# Side-chain requirements of a minibinder against methylmalonyl-CoA epimerase

The site on methylmalonyl-CoA epimerase from Chloroflexota posed a problem of mixed chemistry. Its strands presented hydrophobic side chains alongside histidines, while the surrounding surface carried charges of both signs. A binder had to cover the nonpolar patches without leaving polar groups buried and unpaired.

Target sequence: MSGFQINHIAIVVSDLSNALGFWRDALGLPVGRLEQNDTEQVEIAFLPVGGAEIELISPTSGETGVGRYLAKTGGGLHHLCLEVPDIDAALKSLADAHVELINAAPNTRDDGTRYAFVHPRSTGGVLLELYELPVPKAEA

Starting design, a helical minibinder of 68 residues: NRERGRRLLDEALRLLEEAAPLTPDEASKIMHQVVFLLSPGDIDDEADQRVLEREIARLRALIEAARQ

Folding the sequences together gives this model.
């Protein structure tokens, strides 16, 4: 196995309740978590699927990054996040292949997650996020 | 002005590199806001540029507060 896994797929929607009519009610995916982020002016539903999550992201304001995406496109698939076993090695391999990186080195969040973004110019138009999760997320 | 959009993006990304070790979780949230603008295209729209200007101001304030 490659050790890569899908962490999440982010989908921008105009109305979270309406989107859940399809994703939760018609299709049958459970909602694992709901968040409202007043600072980022979004609502997010996290729907677990096979060890990954679908993230349904709805802006509560039109003049945010998510709101601009919605205005330009009408919504849809926004970005893909892959978990990688070694983000430093992945970034080095991508740089050696002349891939355009938004982050040349990973950043670290307070929970220990290390992350970076790959510019969509190199991926065929997909904004790609890479995660390396904190090492000992051992499940009992 | 497409050149202005590119300059704003470059400044935002530069400030994000500075903010990330200082305020990791806030920088992560702002990074997502900034990179969301790269999908689907160029940042030459005045509304996109206003988002970048706001995020740049937030980043400068966060950096200043962390270094006081």
């Amino acid at each position: 196995m490659s050790g890569f896994q899908i962490n999440h797929i982010a989908i921008v929607v105009s109305d979270l309740s309406n989107a859940l009519g399809f994703w939760r009610d018609a299709l049958g995916l459970p909602v694992g978590r709901l968040e409202q982020n007043d600072t980022e002016q979004v609502e997010i539903a996290f729907l677990p699927v096979g060890g990954a999550e679908i993230e349904l992201i709805s802006p509560t304001s039109g003049e945010t990054g998510v709101g601009r995406y919605l205005a330009k496109t009408g919504g849809g698939l926004h970005h893909l996040c892959l978990e990688v076993p070694d983000i430093d090695a992945a970034l080095k391999s991508l740089a050696d292949a002349h891939v355009e990186l938004i982050n040349a080195a990973p950043n670290t969040r307070d929970d220990g997650t290390r992350y970076a973004f790959v510019h969509p110019r190199s991926t065929g138009g997909v904004l790609l996020e890479l995660y390396e999760l904190p090492v000992p997320k051992a499940e009992a | 002005n497409r050149e202005r959009g590119r300059r704003l993006l470059d400044e935002a990304l530069r400030l994000l590199e500075e903010a990330a070790p200082l305020t990791p979780d806030e920088a992560s949230k702002i990074m997502h806001q900034v990179v969301f603008l790269l999908s689907p295209g160029d940042i030459d729209d005045e509304a996109d540029q206003r988002v970048l200007e706001r995020e740049i101001a937030r980043l400068r304030a966060l950096i200043e507060a962390a270094r006081q």

The binder met the site mainly through its second and third helices. Each mutant was made from the running best and compared with it. All structures and effects came from computation, and none was measured experimentally.

## 1. Asp25Glu

Binder Asp25, early in helix 2, hydrogen-bonded to the backbone of target Asp110 while lying close to its negative side chain. Lengthening it to glutamate left predicted affinity about the same, and the starting design remained the running best. Glu25 kept both the hydrogen bond and the like-charge pairing, which probably preserved the balance between them.

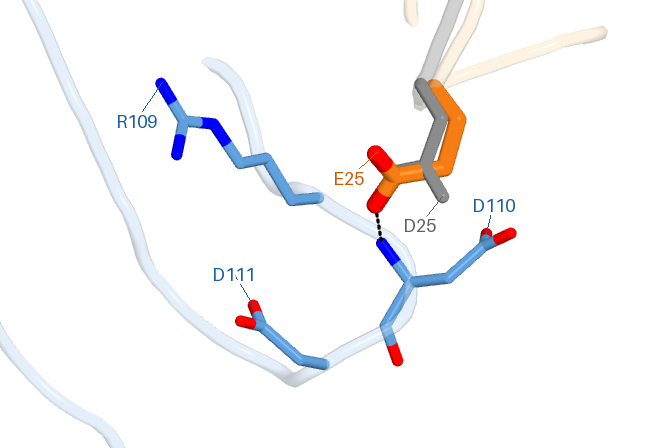
Asp25Glu, with the old side chain in gray, the new one in orange, and target Arg109, Asp110 and Asp111 in blue. Each close-up shows one of several predicted models, with close polar atoms joined by dashes; the discussion ignores those that don't recur across predictions.

## 2. Phe36Asn

Phe36 in binder helix 2 lay against target Gly65, Val66, His78 and His79. The predicted effect of asparagine was roughly neutral, and it was not retained. Asn36 reached only Gly65 and His78, but binder Leu38 and Ser39 gained contacts with target Pro120 and Leu127, respectively, perhaps offsetting the missing ring.

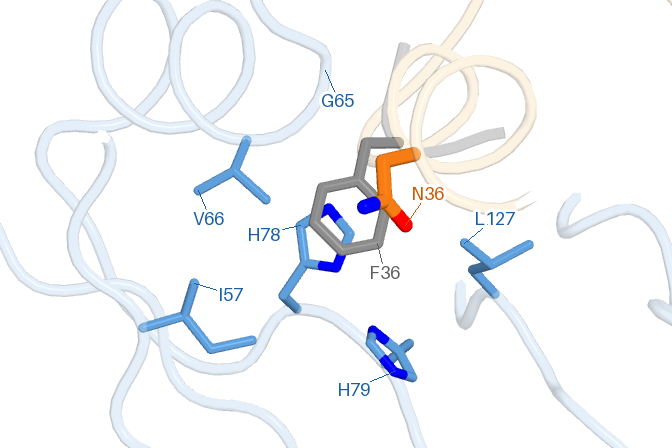
Phe36Asn among target Gly65, Val66, His78 and His79.

## 3. Ala27Phe + Val51Asn

Binder Ala27 in helix 2 grazed target Tyr115, while Val51 in helix 3 rested on target Glu63, Thr64 and Arg68. The modelled interaction got weaker, and the pair was dropped. No reliable pose emerged. Crowding by phenylalanine or the loss of valine's nonpolar packing could have been responsible.

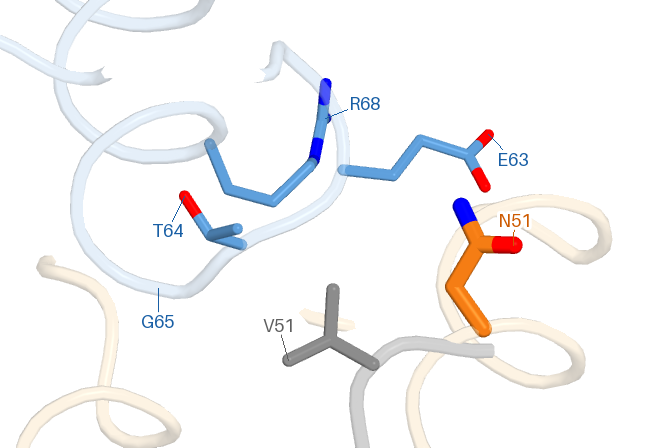
Val51Asn laid onto the earlier pose, beside target Glu63, Thr64, Gly65 and Arg68.

## 4. Asp42Val + Val51Pro

Asp42, in a binder loop, made only marginal contact with target Lys72, whereas binder Val51 packed against target Glu63, Thor64 and Arg68. Predicted affinity fell sharply, and the mutant could not be placed with confidence. Proline lacks a backbone amide hydrogen and may have disrupted helix 3, although the loop substitution could also have contributed.

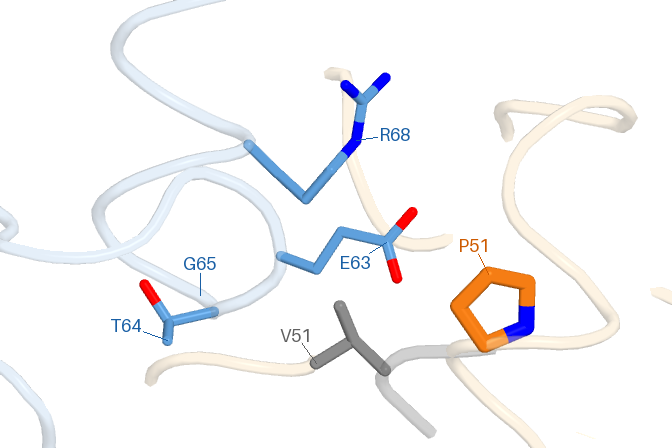
Val51Pro superimposed on the earlier pose, with target Glu63, Thor64, Gly65 and Arg68.

## 5. Leu37Pro + Pro40Val

Near the end of binder helix 2, Leu37 touched target Gly65 and Arg68, and Pro40 touched target Lys72 and Thr73. The modelled interaction was essentially unchanged, so neither substitution was kept. Pro37 lost the Arg68 contact, while Val40 added target Tyr69 and binder Ser39 gained a hydrogen bond to target His78. Gains and losses may have cancelled.

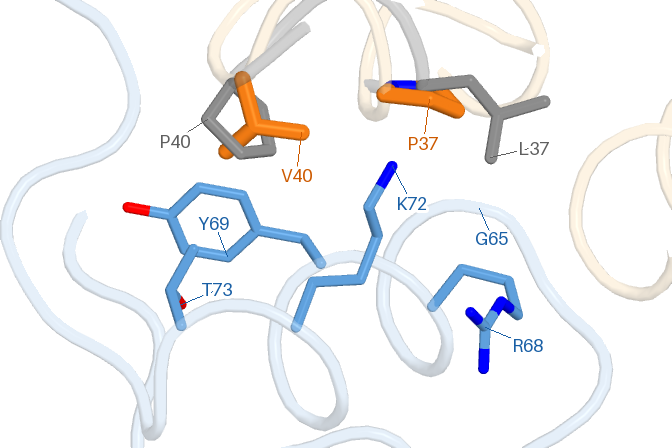
Leu37Pro + Pro40Val with target Gly65, Arg68, Tyr69, Lys72 and Thr73.

## 6. Val35Ile + Ala47Thr

Binder Val35 in helix 2 occupied a hydrophobic patch formed by target Ile102, Phe117 and Leu127, and Ala47 in helix 3 touched target Arg68. The predicted effect was negative. Ile35 exchanged Ile102 for target His78, Thr47 added target Glu63, and binder His32 lost its hydrogen bond to target Glu129. Extra bulk at either position may have nudged the helices out of their fit.

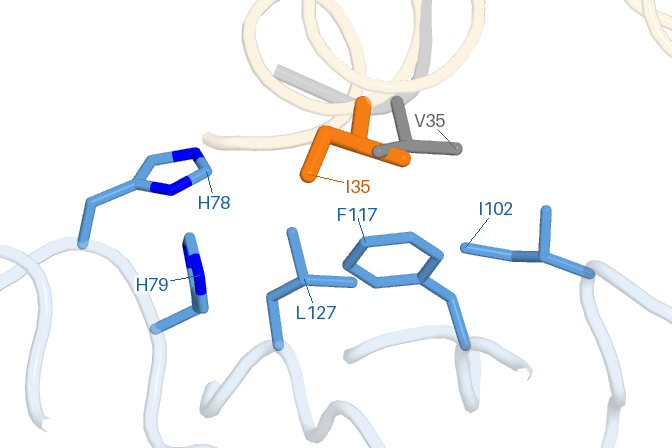
Val35Ile near target His78, Ile102, Phe117 and Leu127.

## 7. Ala47Asp

Binder Ala47 presented a methyl group to target Arg68. With aspartate in its place, predicted affinity held about level and the running best stayed the same. Asp47 formed a salt bridge with Arg68, but the bridge between binder Arg58 and target Glu40 disappeared. Binder Asp45 and Asp48 already paired with Arg68, so another acid probably had little to add.

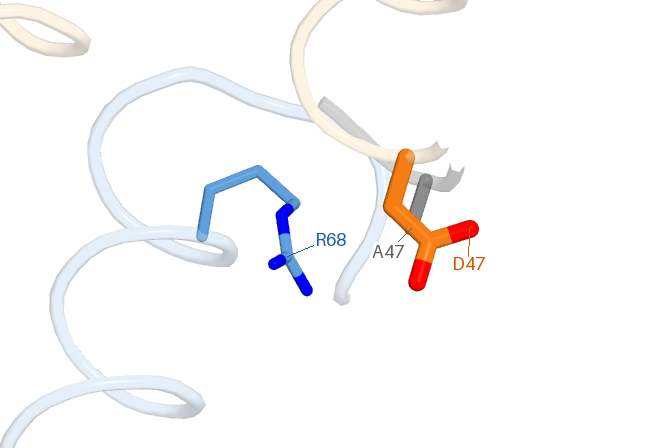
Ala47Asp beside target Arg68.

## 8. Asp48Tyr

Asp48 in binder helix 3 formed salt bridges with target Arg68 and Lys72. Tyrosine was expected to reduce affinity greatly. No dependable pose was obtained, but a bulky neutral ring would plausibly leave this basic patch with less compensating charge and might crowd it as well.

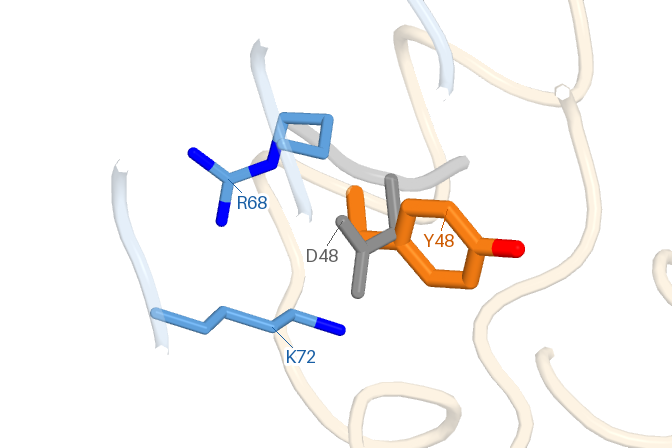
Asp48Tyr laid onto the earlier pose, with target Arg68 and Lys72.

## 9. Leu37Gly

Binder Leu37 covered Gly65 and Arg68 on a target helix. Removing its side chain made the modelled interaction weaker and left the pose uncertain. Proline had been tolerated here alongside Pro40Val, so leucine itself seemed dispensable. Glycine may have differed by offering no side-chain packing and by making the backbone more flexible.

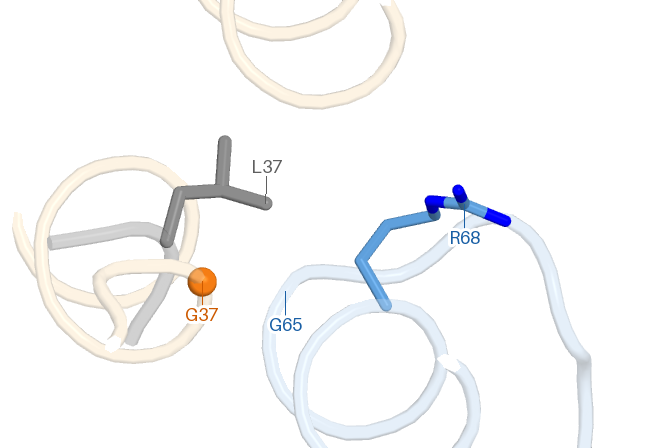
Leu37Gly opposite target Gly65 and Arg68.

## 10. Val35Tyr + Ala47Trp

Large aromatics replaced binder Val35, which sat on target Ile102, Phe117 and Leu127, and binder Ala47, which adjoined target Arg68. Predicted affinity fell, leaving the starting design as the running best. The new contacts could not be assigned reliably. One or both rings may have exceeded the available space.

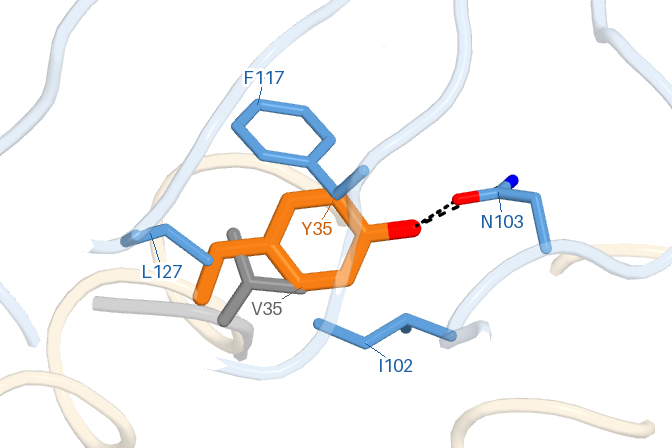
Val35Tyr with target Ile102, Asn103, Phe117 and Leu127.

## 11. Glu17Arg + Ser28Glu

Glu17 in binder helix 1 had no persistent target contact, while Ser28 in helix 2 touched target Arg109 and Tyr115. The modelled interaction got stronger, and this mutant became the running best. Glu28 kept both contacts and added a salt bridge to Arg109, while binder His32 switched its hydrogen bond from target Glu129 to target Glu40. Arg17 found no steady partner, which made the new charge pair the likelier explanation, though neither substitution was tested alone.

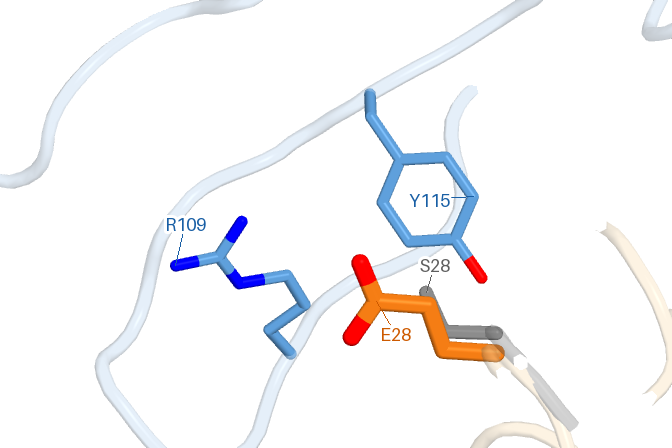
Ser28Glu beside target Arg109 and Tyr115.

## 12. Val35Pro

Binder Val35 contacted target Ile102, Phe117 and Leu127 from within helix 2. Proline had a negative predicted effect and was not kept. Pro35 no longer reached Leu127, and binder Glu28 lost its contacts with target Arg109 and Tyr115, including the salt bridge. Changes two turns away suggested that proline had bent or repositioned the helix.

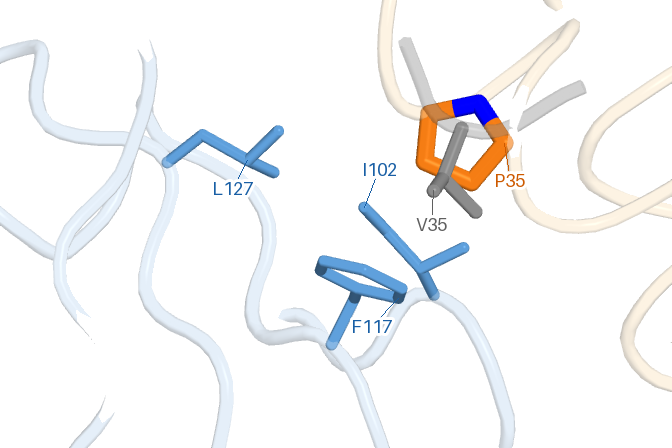
Val35Pro against target Ile102, Phe117 and Leu127.

## 13. His32Asn + Pro40Trp

In binder helix 2, His32 hydrogen-bonded to target Glu40 and leaned on target Phe117, while Pro40 touched target Thr73. The modelled interaction got much weaker, and no convincing pose was found. Asparagine may have been too short to replace the histidine ring, or tryptophan too large for the end of the helix. The two effects could not be separated.

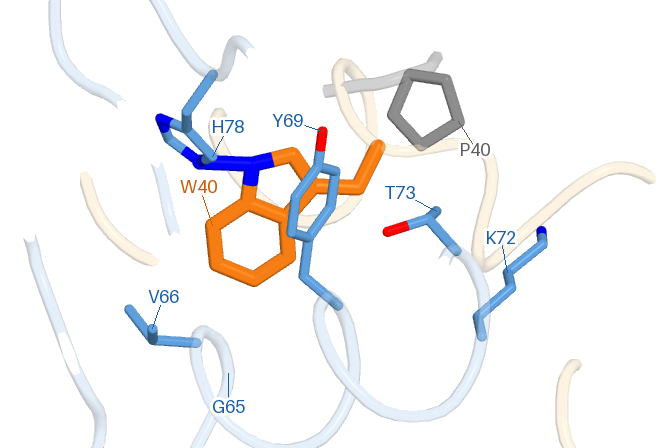
Pro40Trp near target Tyr69, Lys72, Thr73 and His78.

## 14. Pro40Ser

Binder Pro40 ended helix 2 with target Thr73 as its only steady contact. With serine, predicted affinity rose, and the substitution joined the running best. Ser40 packed against target Tyr69 and Lys72 and hydrogen-bonded to the lysine. Binder Ser39 also gained a hydrogen bond to target His78, and binder Gln33 gained one to the backbone of target Val66. A small polar residue, free of proline's ring constraint, probably let the helix end settle against the target.

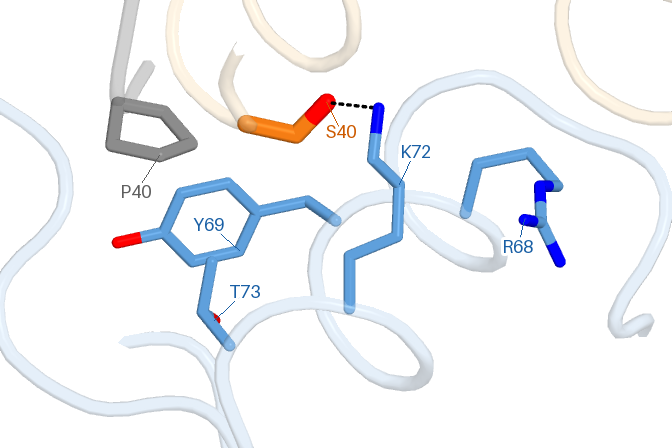
Pro40Ser with target Arg68, Tyr69, Lys72 and Thr73.

## 15. Ser39Val + Ser40Pro

Binder Ser39 and Ser40 hydrogen-bonded to target His78 and Lys72, respectively. The predicted effect of replacing both was strongly negative, so the serines stayed. Val39 touched target Tyr69 and Leu127, and Pro40 touched target Tyr69 and Thr73, but both hydrogen bonds were gone, as was that between the binder Asp42 backbone and Lys72. Restoring proline presumably undid the preceding gain, and valine may have deepened the loss by depriving His78 of a polar partner.

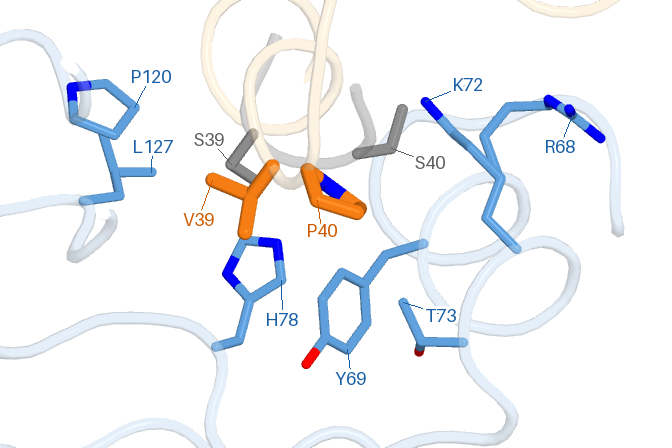
Ser39Val + Ser40Pro among target Tyr69, Lys72, Thr73, His78 and Leu127.

## 16. Asp25Glu + Glu28Lys

Binder Asp25 hydrogen-bonded to the backbone of target Asp110, and binder Glu28 paired with target Arg109 beside Tyr115. Together, the substitutions were expected to reduce affinity severely, and the pose was unresolved. Because Asp25Glu alone had been neutral in the starting design, the likelier cause was Lys28, which would replace attraction to Arg109 with repulsion.

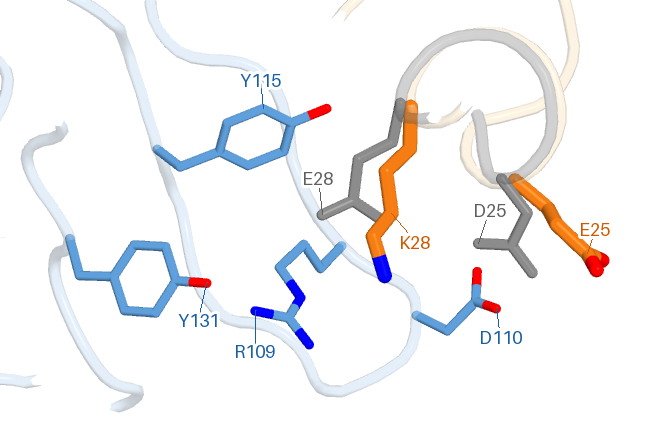
Asp25Glu + Glu28Lys with target Arg109, Asp110, Tyr115 and Tyr131.

## 17. Leu9Met + His32Tyr

Leu9 in binder helix 1 made no lasting target contact, and binder His32 now touched only target Phe117. The predicted effect was positive, and both substitutions entered the running best. Tyr32 packed against target His79, Phe117 and Glu129 and hydrogen-bonded to Glu129 and target Tyr131. Binder Arg17 gained a hydrogen bond to the backbone of target Ile102, although packing on that residue was lost. Tyrosine's longer reach and terminal hydroxyl appeared to suit this partly aromatic, partly polar surface. Met9 had no steady contact, but an indirect contribution could not be excluded.

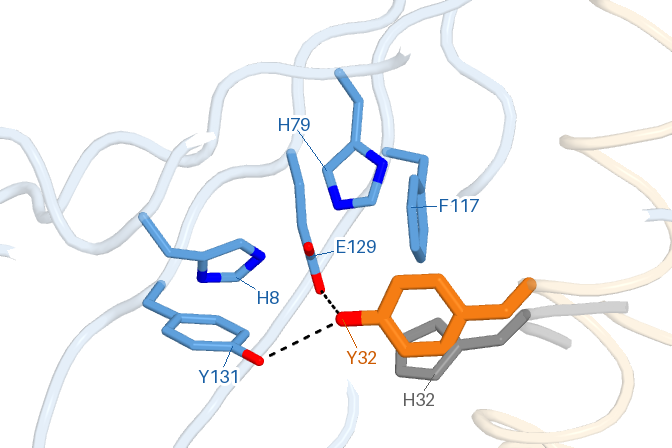
His32Tyr among target His8, His79, Phe117, Glu129 and Tyr131.

## 18. Thr23Asn

Thr23 lay in the binder loop just before helix 2, without a stable target contact. Predicted affinity fell steeply with asparagine, and no trustworthy pose remained. The contacts did not explain this result. Threonine may have helped shape the start of the helix in a way that asparagine could not reproduce.

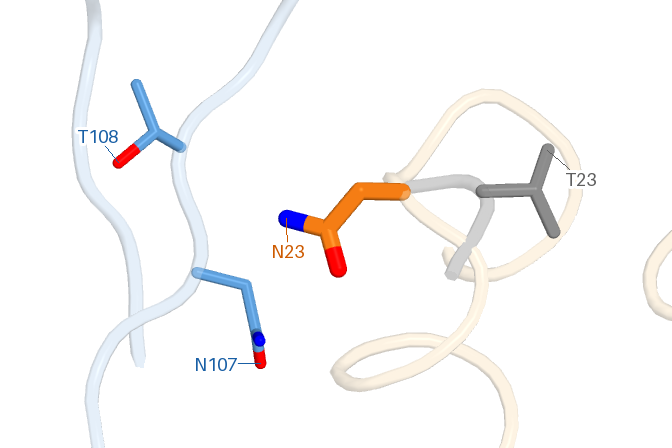
Thr23Asn superimposed on the earlier pose, near target Asn107 and Thr108.

## 19. Leu38Pro

Binder Leu38, late in helix 2, rested on target His119 and Pro120. The modelled interaction got far weaker, and the substitution was discarded. The pose shifted so that Pro38 met target Lys72, while binder Arg17, Ala20 and Pro24 lost contacts with target Ile102, Asn107 and Thr108, respectively. Proline probably distorted the helix while also removing a hydrophobic support.

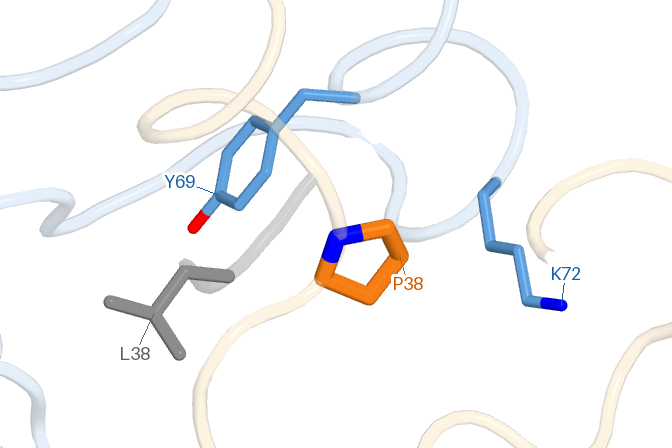
Leu38Pro with target Tyr69 and Lys72, the old binder laid onto the new pose.

## The final design and the preferences of the site

The best design overall was mutant 17, which carried Leu9Met + Glu17Arg + Ser28Glu + His32Tyr + Pro40Ser. Its modelled interaction was far stronger than that of the starting design, and its interface was predicted with confidence.

Final sequence: NRERGRRLMDEALRLLREAAPLTPDEAEKIMYQVVFLLSSGDIDDEADQRVLEREIARLRALIEAARQ

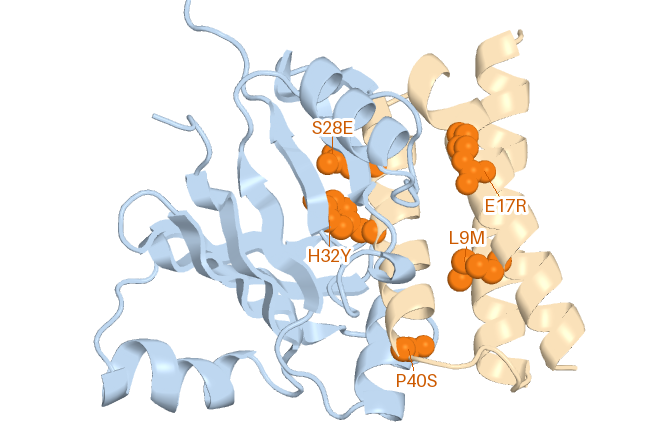
The final complex, with the target in pale blue, the binder in pale orange and the side chains that differ from the start as orange spheres.

The predictions favored a binder whose second helix matched the target's changing chemistry along its length. They pointed to an acid at position 28 facing target Arg109, and to a tyrosine at 32 that lay on target Phe117 and reached Glu129 and Tyr131, although each arrived with a second substitution. Compact valine at 35 suited the hydrophobic patch around target Leu127, and leucine at 38 covered target His119 and Pro120. Small hydroxyl-bearing residues at 39 and 40 served target His78 and Lys72. In helix 3, the predictions favored keeping binder Asp48 against target Arg68 and Lys72, and probably a small nonpolar side chain at 51.

Glutamate at binder position 25, asparagine at 36 and an extra acid at 47 were tolerated without predicted benefit. The predictions disfavored a positive charge at 28, proline at 35 or 38, glycine at 37, tyrosine at 48 and asparagine in place of the loop residue Thr23. Less certainly, because the evidence came from paired substitutions, they also disfavored large aromatics at 27, 35, 40 and 47, valine at 39, and proline or asparagine at 51.